The target is ribosomal silencing factor RsfS, from the bacterial candidate phyla.

Target sequence: MEEGERRRLRLFLDSIAEKKGERTVVLDLRELSTTVDYFVITEGSTDKQVEAIAVNIMERLDGPAPITEGLDSKRWVVLDYGDVMIHIFQPEVRRFYDLEGLWGETELEVDGGTSS

Starting minibinder sequence: GLSPEEMLEISKKIRQKIREYKSGNLDAFTDEELEEAAEVLRKGIKEYEEARAQRPPGPSPGEILAQEVYFYSKLLLSSVEKLREKVAERKAQ

Folding the sequences together gives this model.
Amino acid sequence: MEEGERRRLRLFLDSIAEKKGERTVVLDLRELSTTVDYFVITEGSTDKQVEAIAVNIMERLDGPAPITEGLDSKRWVVLDYGDVMIHIFQPEVRRFYDLEGLWGETELEVDGGTSS
Amino acid sequence: GLSPEEMLEISKKIRQKIREYKSGNLDAFTDEELEEAAEVLRKGIKEYEEARAQRPPGPSPGEILAQEVYFYSKLLLSSVEKLREKVAERKAQ
């Protein structure tokens, strides 16, 4: 992982932590996906928390706005930055789609981040 | 086309085969099955995108499921396409 990629991932992780996102993981998909390099997966327990995490990320990240999905329902919000895709779930929805079941073996440690 | 519920069930079957492949069962997907999976996913994605362009999604449970399954299909397609590359490389050695 290049230094610039690490710094960018840390900014996502810090933004999530500021709004108390839980069970946050980073997955390296470069060997498993043709379109995205990293997933960042986290959860908020309520609609309000999911929205707060998403808004904080978008406010703290400079540069082009992400392509978004799910902001109206707040069940599964996707912020697609191209190289990094952020997934913000409510807990029951995270378990249902189980993205980690497909790619969980690719989990990375990033300085200042946690994996569970 | 297939309903969101039908696409979800297909997506879950594809997910299970990907898991089996990753666990060491390299025969979990034949070349034909990988091609079929990619084709079904592409078709469902295209149909949703065409429908969305005509009528933007509204706030209903059925539309929420359709949106989620659409995005899930895109993620699975990326994984299936990468798996097709790996299978082709293995057979070329």

Every structure and binding effect described here is computed rather than measured.

Problem: Could you tell me whether p.Arg15Leu, in the binder's first helix, weakens binding?

Solution: It is predicted to be about equivalent, so the starting design stays. Leucine gives up arginine's hydrogen bond to the backbone of target Tyr97 but still rests against target Leu102. Binder Lys22 gains a salt bridge to target Glu105, which may compensate.

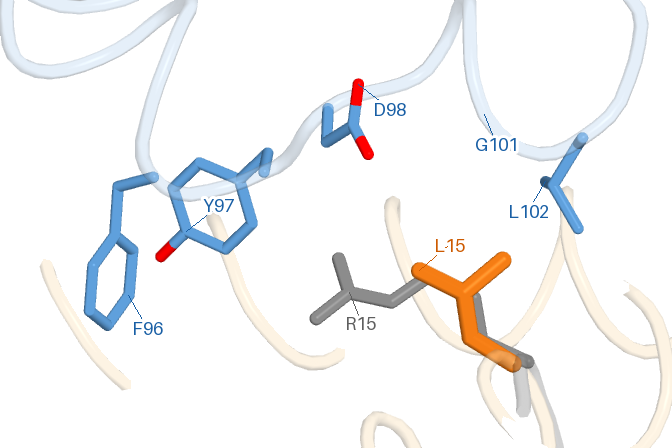
The p.Arg15Leu site, with the old side chain gray, the new one orange, and target residues, including Tyr97 and Leu102, blue. Here and below, any dashes link polar atoms that lie close in one sampled model; the text follows the consensus of the predictions, so the two can differ.

Problem: How does p.Leu8Phe, also in helix 1, alter the way the binder recognises the target?

Solution: Predicted recognition is essentially unchanged, and Leu8 stays. The ring keeps leucine's contact with target Phe96 and also reaches target Tyr97, but the extra contact brings no evident benefit.

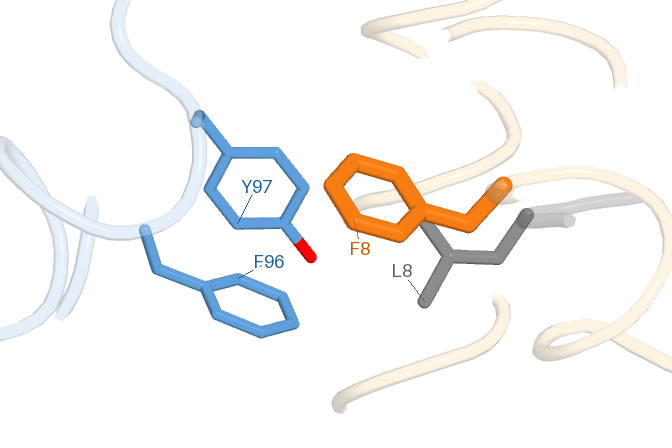
The p.Leu8Phe site beside target Phe96 and Tyr97.

Problem: Which better describes the helix 3 mutant p.Tyr72Val: stronger than the best design so far, or weaker?

Solution: Weaker, by prediction, so Tyr72 stays. Valine still meets target Trp76 and Tyr97, but loses target Leu99 and the hydrogen bond to the Tyr97 backbone. This short, branched side chain probably fills the hydrophobic site poorly.

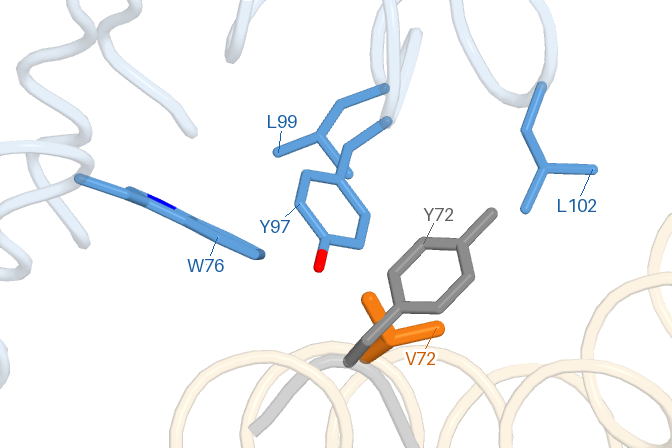
The p.Tyr72Val site with target Trp76, Tyr97 and Leu99.

Problem: Might p.Arg15Met, p.Arg19Tyr, p.Lys22Leu and p.Arg52Val together make a weaker binder?

Solution: Yes, far weaker in the prediction, and the mutant is dropped. In helix 1, Arg15 and Lys22 hydrogen-bond to the target backbone and Arg19 pairs with target Asp98; in helix 2, Arg52 pairs with target Glu69. Removing these positive charges plausibly costs attraction, but the mutant has no reliable modelled placement, and no single mutation can be blamed.

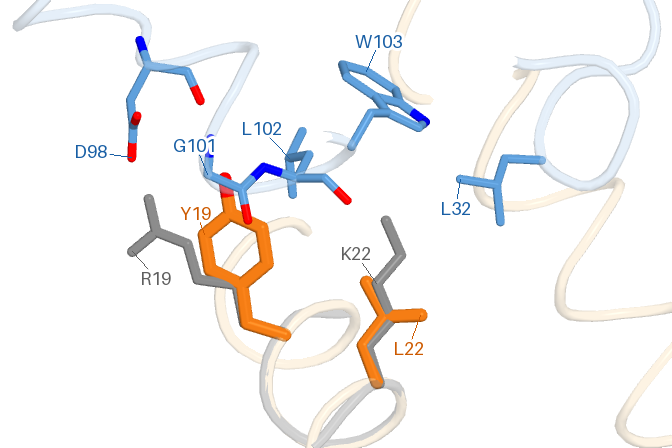
The p.Lys22Leu and p.Arg19Tyr sites, overlaid on the earlier design's pose, near target Leu32, Asp98 and Leu102.

Problem: What does p.Glu68Val, in helix 3, do to recognition?

Solution: Predicted recognition worsens greatly, so Glu68 stays. Glutamate forms a salt bridge with target Arg75, hydrogen-bonds to target Tyr97 and lies against target Trp76. Valine can make neither polar bond, which likely explains the loss, although how this mutant would sit is uncertain.

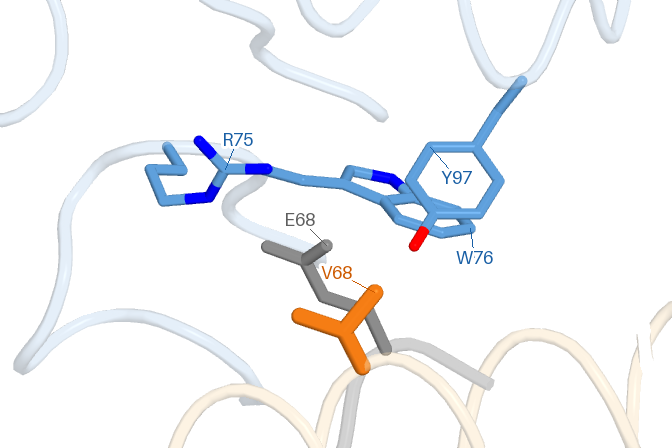
The p.Glu68Val site, overlaid on the earlier design's pose, with target Arg75, Trp76 and Tyr97.

Problem: Is the helix 1 mutant p.Lys12Phe a stronger binder or a weaker one?

Solution: A stronger one, as modelled, and it becomes the best design so far. Lysine has no lasting partner, whereas phenylalanine settles against target Phe96, probably burying hydrophobic surface. Binder Arg19 also gains a hydrogen bond to the backbone of target Gly101, and binder Lys22 a salt bridge to target Glu105.

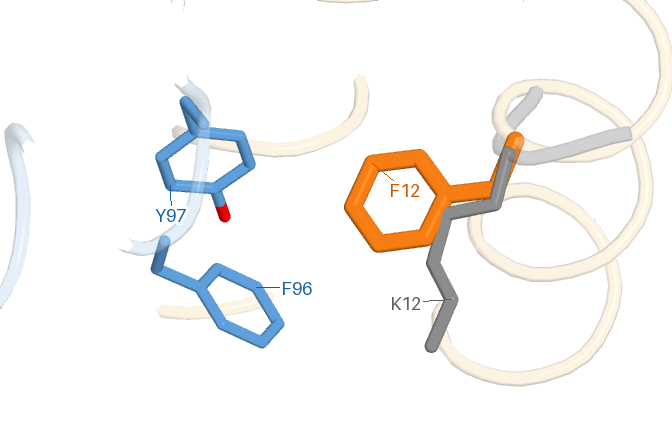
The p.Lys12Phe site beside target Phe96 and Tyr97.

Problem: Would you say that combining p.Arg15Tyr with p.Ile64Glu, p.Leu65Met and p.Ser78Tyr in helix 3 weakens binding?

Solution: Yes, predicted binding is weaker, and none is kept. Tyr15 hydrogen-bonds to target Asp98 instead of the Tyr97 backbone, Glu64 still meets target Ser73, and Met65 has no stable partner. Tyr78 trades a hydrogen bond to target Thr35 for contact with target Trp103. Binder Phe12 also loses target Phe96, which may contribute, though the causes cannot be separated.

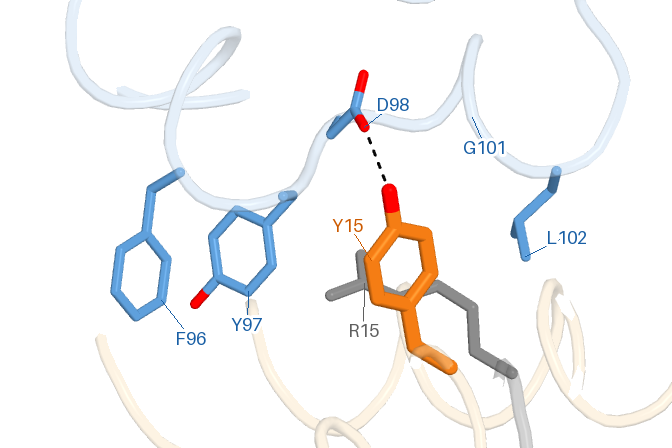
The p.Arg15Tyr site with target Asp98, Gly101 and Leu102.

Problem: How does p.Tyr72Phe affect recognition?

Solution: Computed recognition is about the same, and Tyr72 remains. Both rings contact target Trp76, Tyr97 and Leu99, suggesting that the hydroxyl is dispensable.

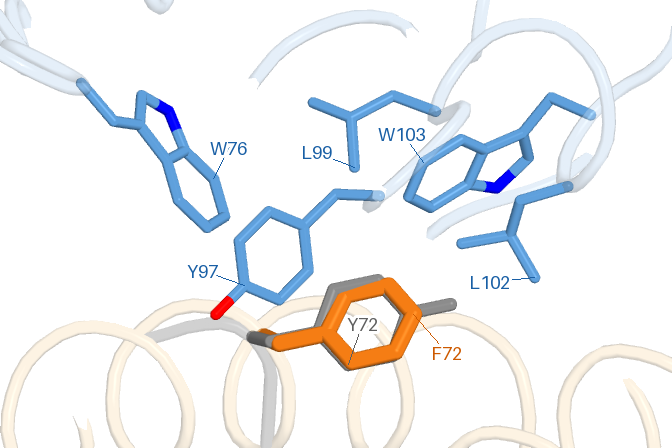
The p.Tyr72Phe site among target Trp76, Tyr97 and Leu99.

Problem: Is p.Phe12Met stronger or weaker than the best design so far?

Solution: Neither; it is expected to bind equivalently, and Phe12 stays. Methionine also lies against target Phe96, so a flexible hydrophobic chain apparently serves as well as a ring.

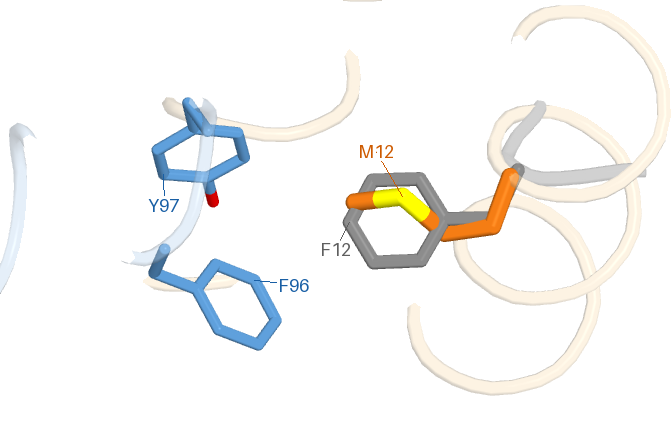
The p.Phe12Met site beside target Phe96 and Tyr97.

Problem: Could you tell me whether p.Phe71Tyr, p.Tyr72Gln, p.Ser78Thr and p.Lys86Arg, all in helix 3, weaken the binder?

Solution: Yes, predicted binding is far weaker, and the set is discarded. Beforehand, the rings at 71 and 72 both contact target Trp76 and its hydrophobic neighbours, while Ser78 and Lys86 hydrogen-bond to target Thr35 and the Glu31 backbone, respectively. More polar groups may suit the Trp76 patch badly, but without a dependable model of this complex, that remains conjecture.

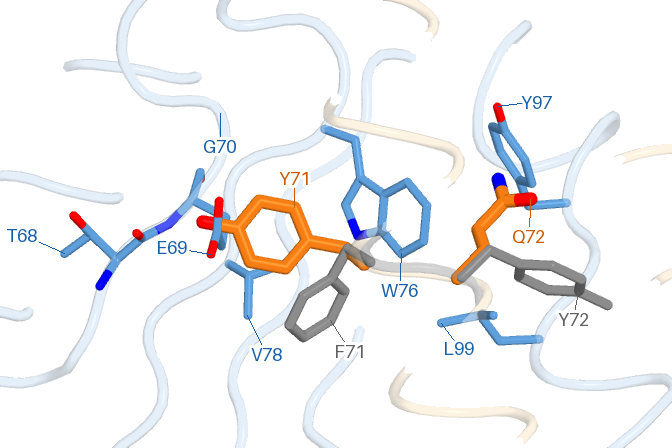
The p.Phe71Tyr and p.Tyr72Gln sites, overlaid on the earlier design's pose, near target Trp76, Val78 and Tyr97.

Problem: How does p.Pro59Asn, in a binder loop, alter recognition?

Solution: Predicted recognition improves, and the mutation is carried forward. Proline makes no consistent contact, and asparagine only grazes target Asp72, while binder Arg19 loses its hydrogen bond to target Gly101. These contacts do not explain the gain.

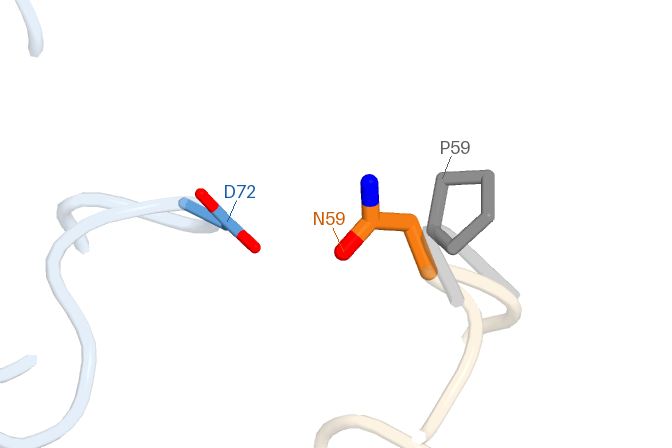
The p.Pro59Asn site near target Asp72.

Problem: Which better describes the mutant combining p.Arg15Ala, p.Lys22Phe, p.Phe71Ile and p.Leu75Ile: stronger or weaker?

Solution: Stronger, by prediction, and all four enter the best design so far. Phe22 exchanges lysine's polar bonds for contact with target Leu32 and Trp103. In helix 3, both isoleucines lose target Met85 but keep target Trp76, and Ile75 adds Trp103. Ala15 cannot make arginine's hydrogen bond to the backbone of target Tyr97, but binder Arg19 takes it over and also bonds to the backbone of target Asp98. Better coverage of Trp103 may help, though the credit belongs to the group.

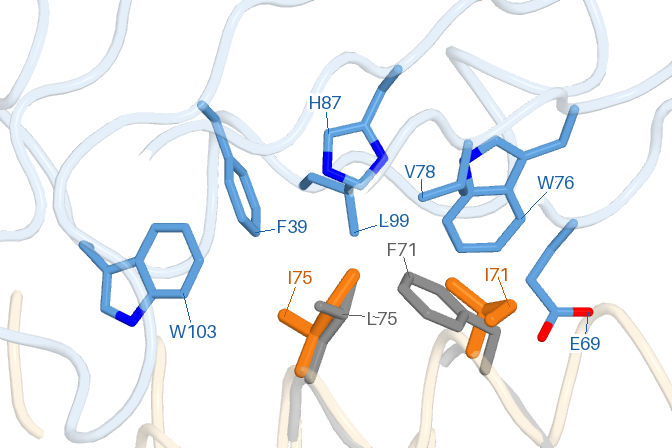
The p.Leu75Ile and p.Phe71Ile sites with target Phe39, Trp76, Val78 and Trp103.

Problem: Might p.Lys86Gly, late in helix 3, make this a weaker binder?

Solution: Not weaker, just equivalent in the prediction, so Lys86 stays. By now the lysine only brushes target Glu31, so there seems little to lose when glycine makes no contact.

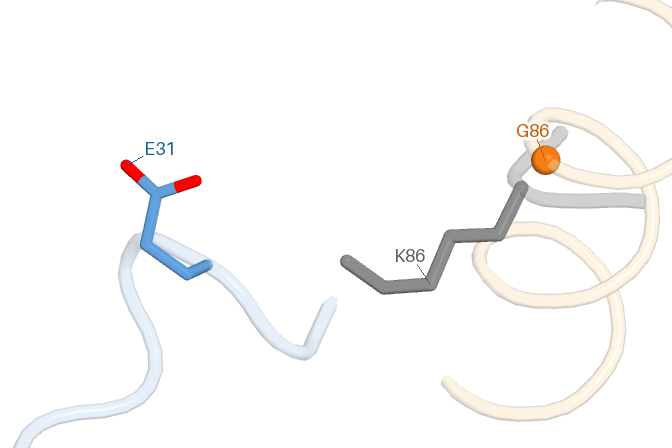
The p.Lys86Gly site near target Glu31.

Problem: How does recognition respond to p.Phe22Ile together with p.Gln67Asn, p.Ile71Tyr and p.Ser79Val in helix 3?

Solution: Modelled recognition worsens, and the mutant is set aside. Positions 22, 67 and 71 keep their partners, but Val79 lacks the hydroxyl that hydrogen-bonds to target Trp103. Binder Arg19 loses its bond to the backbone of target Tyr97, and binder Ser78 rearranges its bonding to target Thr34. Poorer hydrogen bonding may be responsible, but no mutation is isolated.

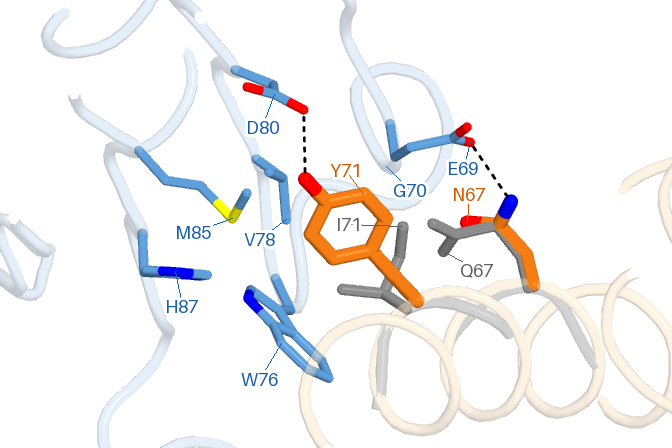
The p.Ile71Tyr and p.Gln67Asn sites with target Glu69, Trp76 and Val78.

Problem: Do p.Phe12Leu, p.Arg19Pro, p.Ser79Tyr and p.Glu81Met together give a stronger binder or a weaker one?

Solution: A weaker one, as computed, and none is retained. Leu12 scarcely reaches target Phe96. Pro19 loses arginine's salt bridge to target Asp98 and its bonds to the target backbone, and proline may also distort helix 1. In helix 3, Tyr79 spreads onto target Leu32, Ser33 and Leu102, and Met81 rests on target Thr34, apparently without offsetting the losses.

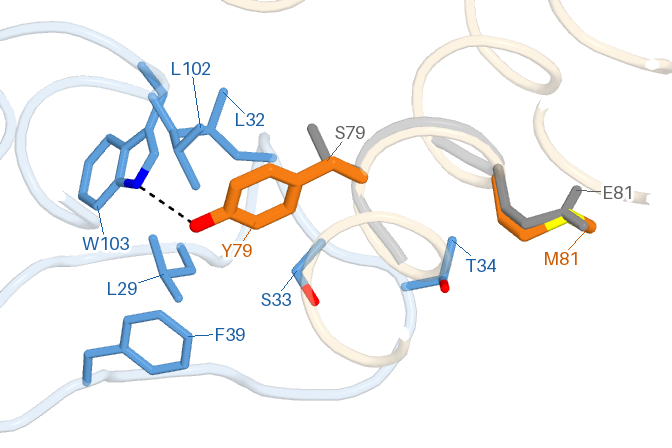
The p.Ser79Tyr and p.Glu81Met sites with target Leu32, Thr34 and Trp103.

Problem: Would you tell me whether p.Phe22Tyr, p.Pro56Ser, p.Tyr72Leu and p.Val87Ile together weaken binding?

Solution: Predicted binding is about equal, so the best design so far stands. Tyr22 keeps the contacts with target Leu32 and Trp103, while binder positions 56, in a loop, and 87, in helix 3, have no lasting partner before or after. Leu72 retains target Tyr97 but loses Trp76 and Leu99. Binder Phe12 newly reaches Tyr97, which might compensate.

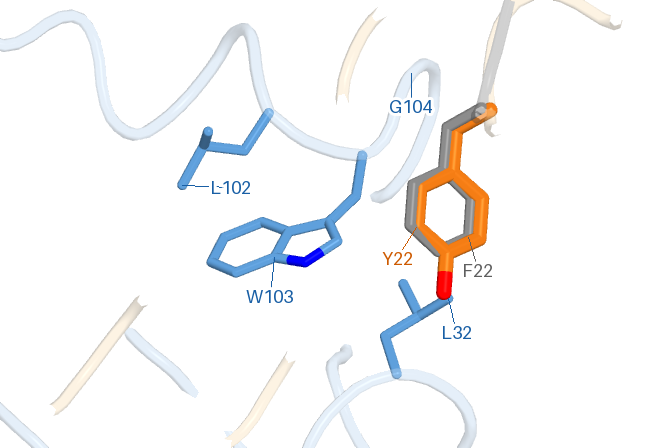
The p.Phe22Tyr site beside target Leu32 and Trp103.

The best design overall carries p.Lys12Phe, p.Arg15Ala, p.Lys22Phe, p.Pro59Asn, p.Phe71Ile and p.Leu75Ile. It is predicted to bind far better than the start, with a confidently modelled interface.

Final sequence: GLSPEEMLEISFKIAQKIREYFSGNLDAFTDEELEEAAEVLRKGIKEYEEARAQRPPGNSPGEILAQEVYIYSKILLSSVEKLREKVAERKAQ

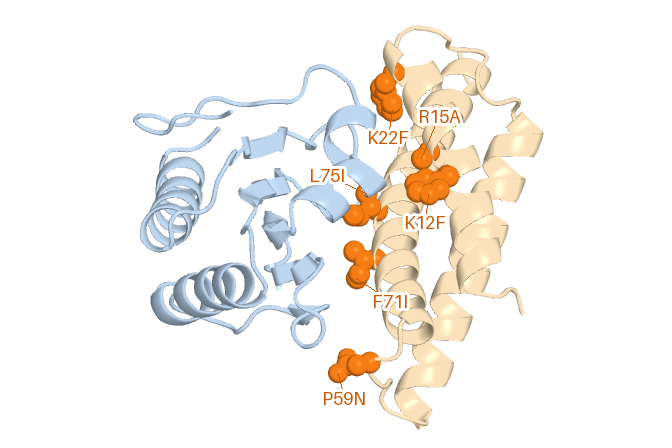
The whole final complex, with the target pale blue, the binder pale orange, and side chains that differ from the start as orange spheres.

The predictions favor a binder whose first and third helices cover the target's hydrophobic surface. Binder position 12 suits phenylalanine or methionine against target Phe96, and position 22 accepts phenylalanine or tyrosine against target Leu32 and Trp103. Isoleucines at binder positions 71 and 75 fit around target Trp76, although their support comes from a combined mutant. Binder position 72 prefers a hydrophobic side chain larger than valine: tyrosine, phenylalanine or, in one combination, leucine. Asparagine is favored over proline at loop position 59, for unclear reasons.

Polar partners complete the interface. Binder Glu68, facing target Arg75 and Tyr97, has the clearest support. Combined mutants also argue for keeping binder Arg19 against target Asp98, binder Arg52 against target Glu69, and the small hydrogen-bonding serines at 78 and 79, whereas binder Arg15 and Lys86 appear replaceable. The predictions disfavor valine at 68 or 72 and stripping the binder's positive charges together; less certainly, they warn against proline at 19, tyrosine at 71 and glutamine at 72.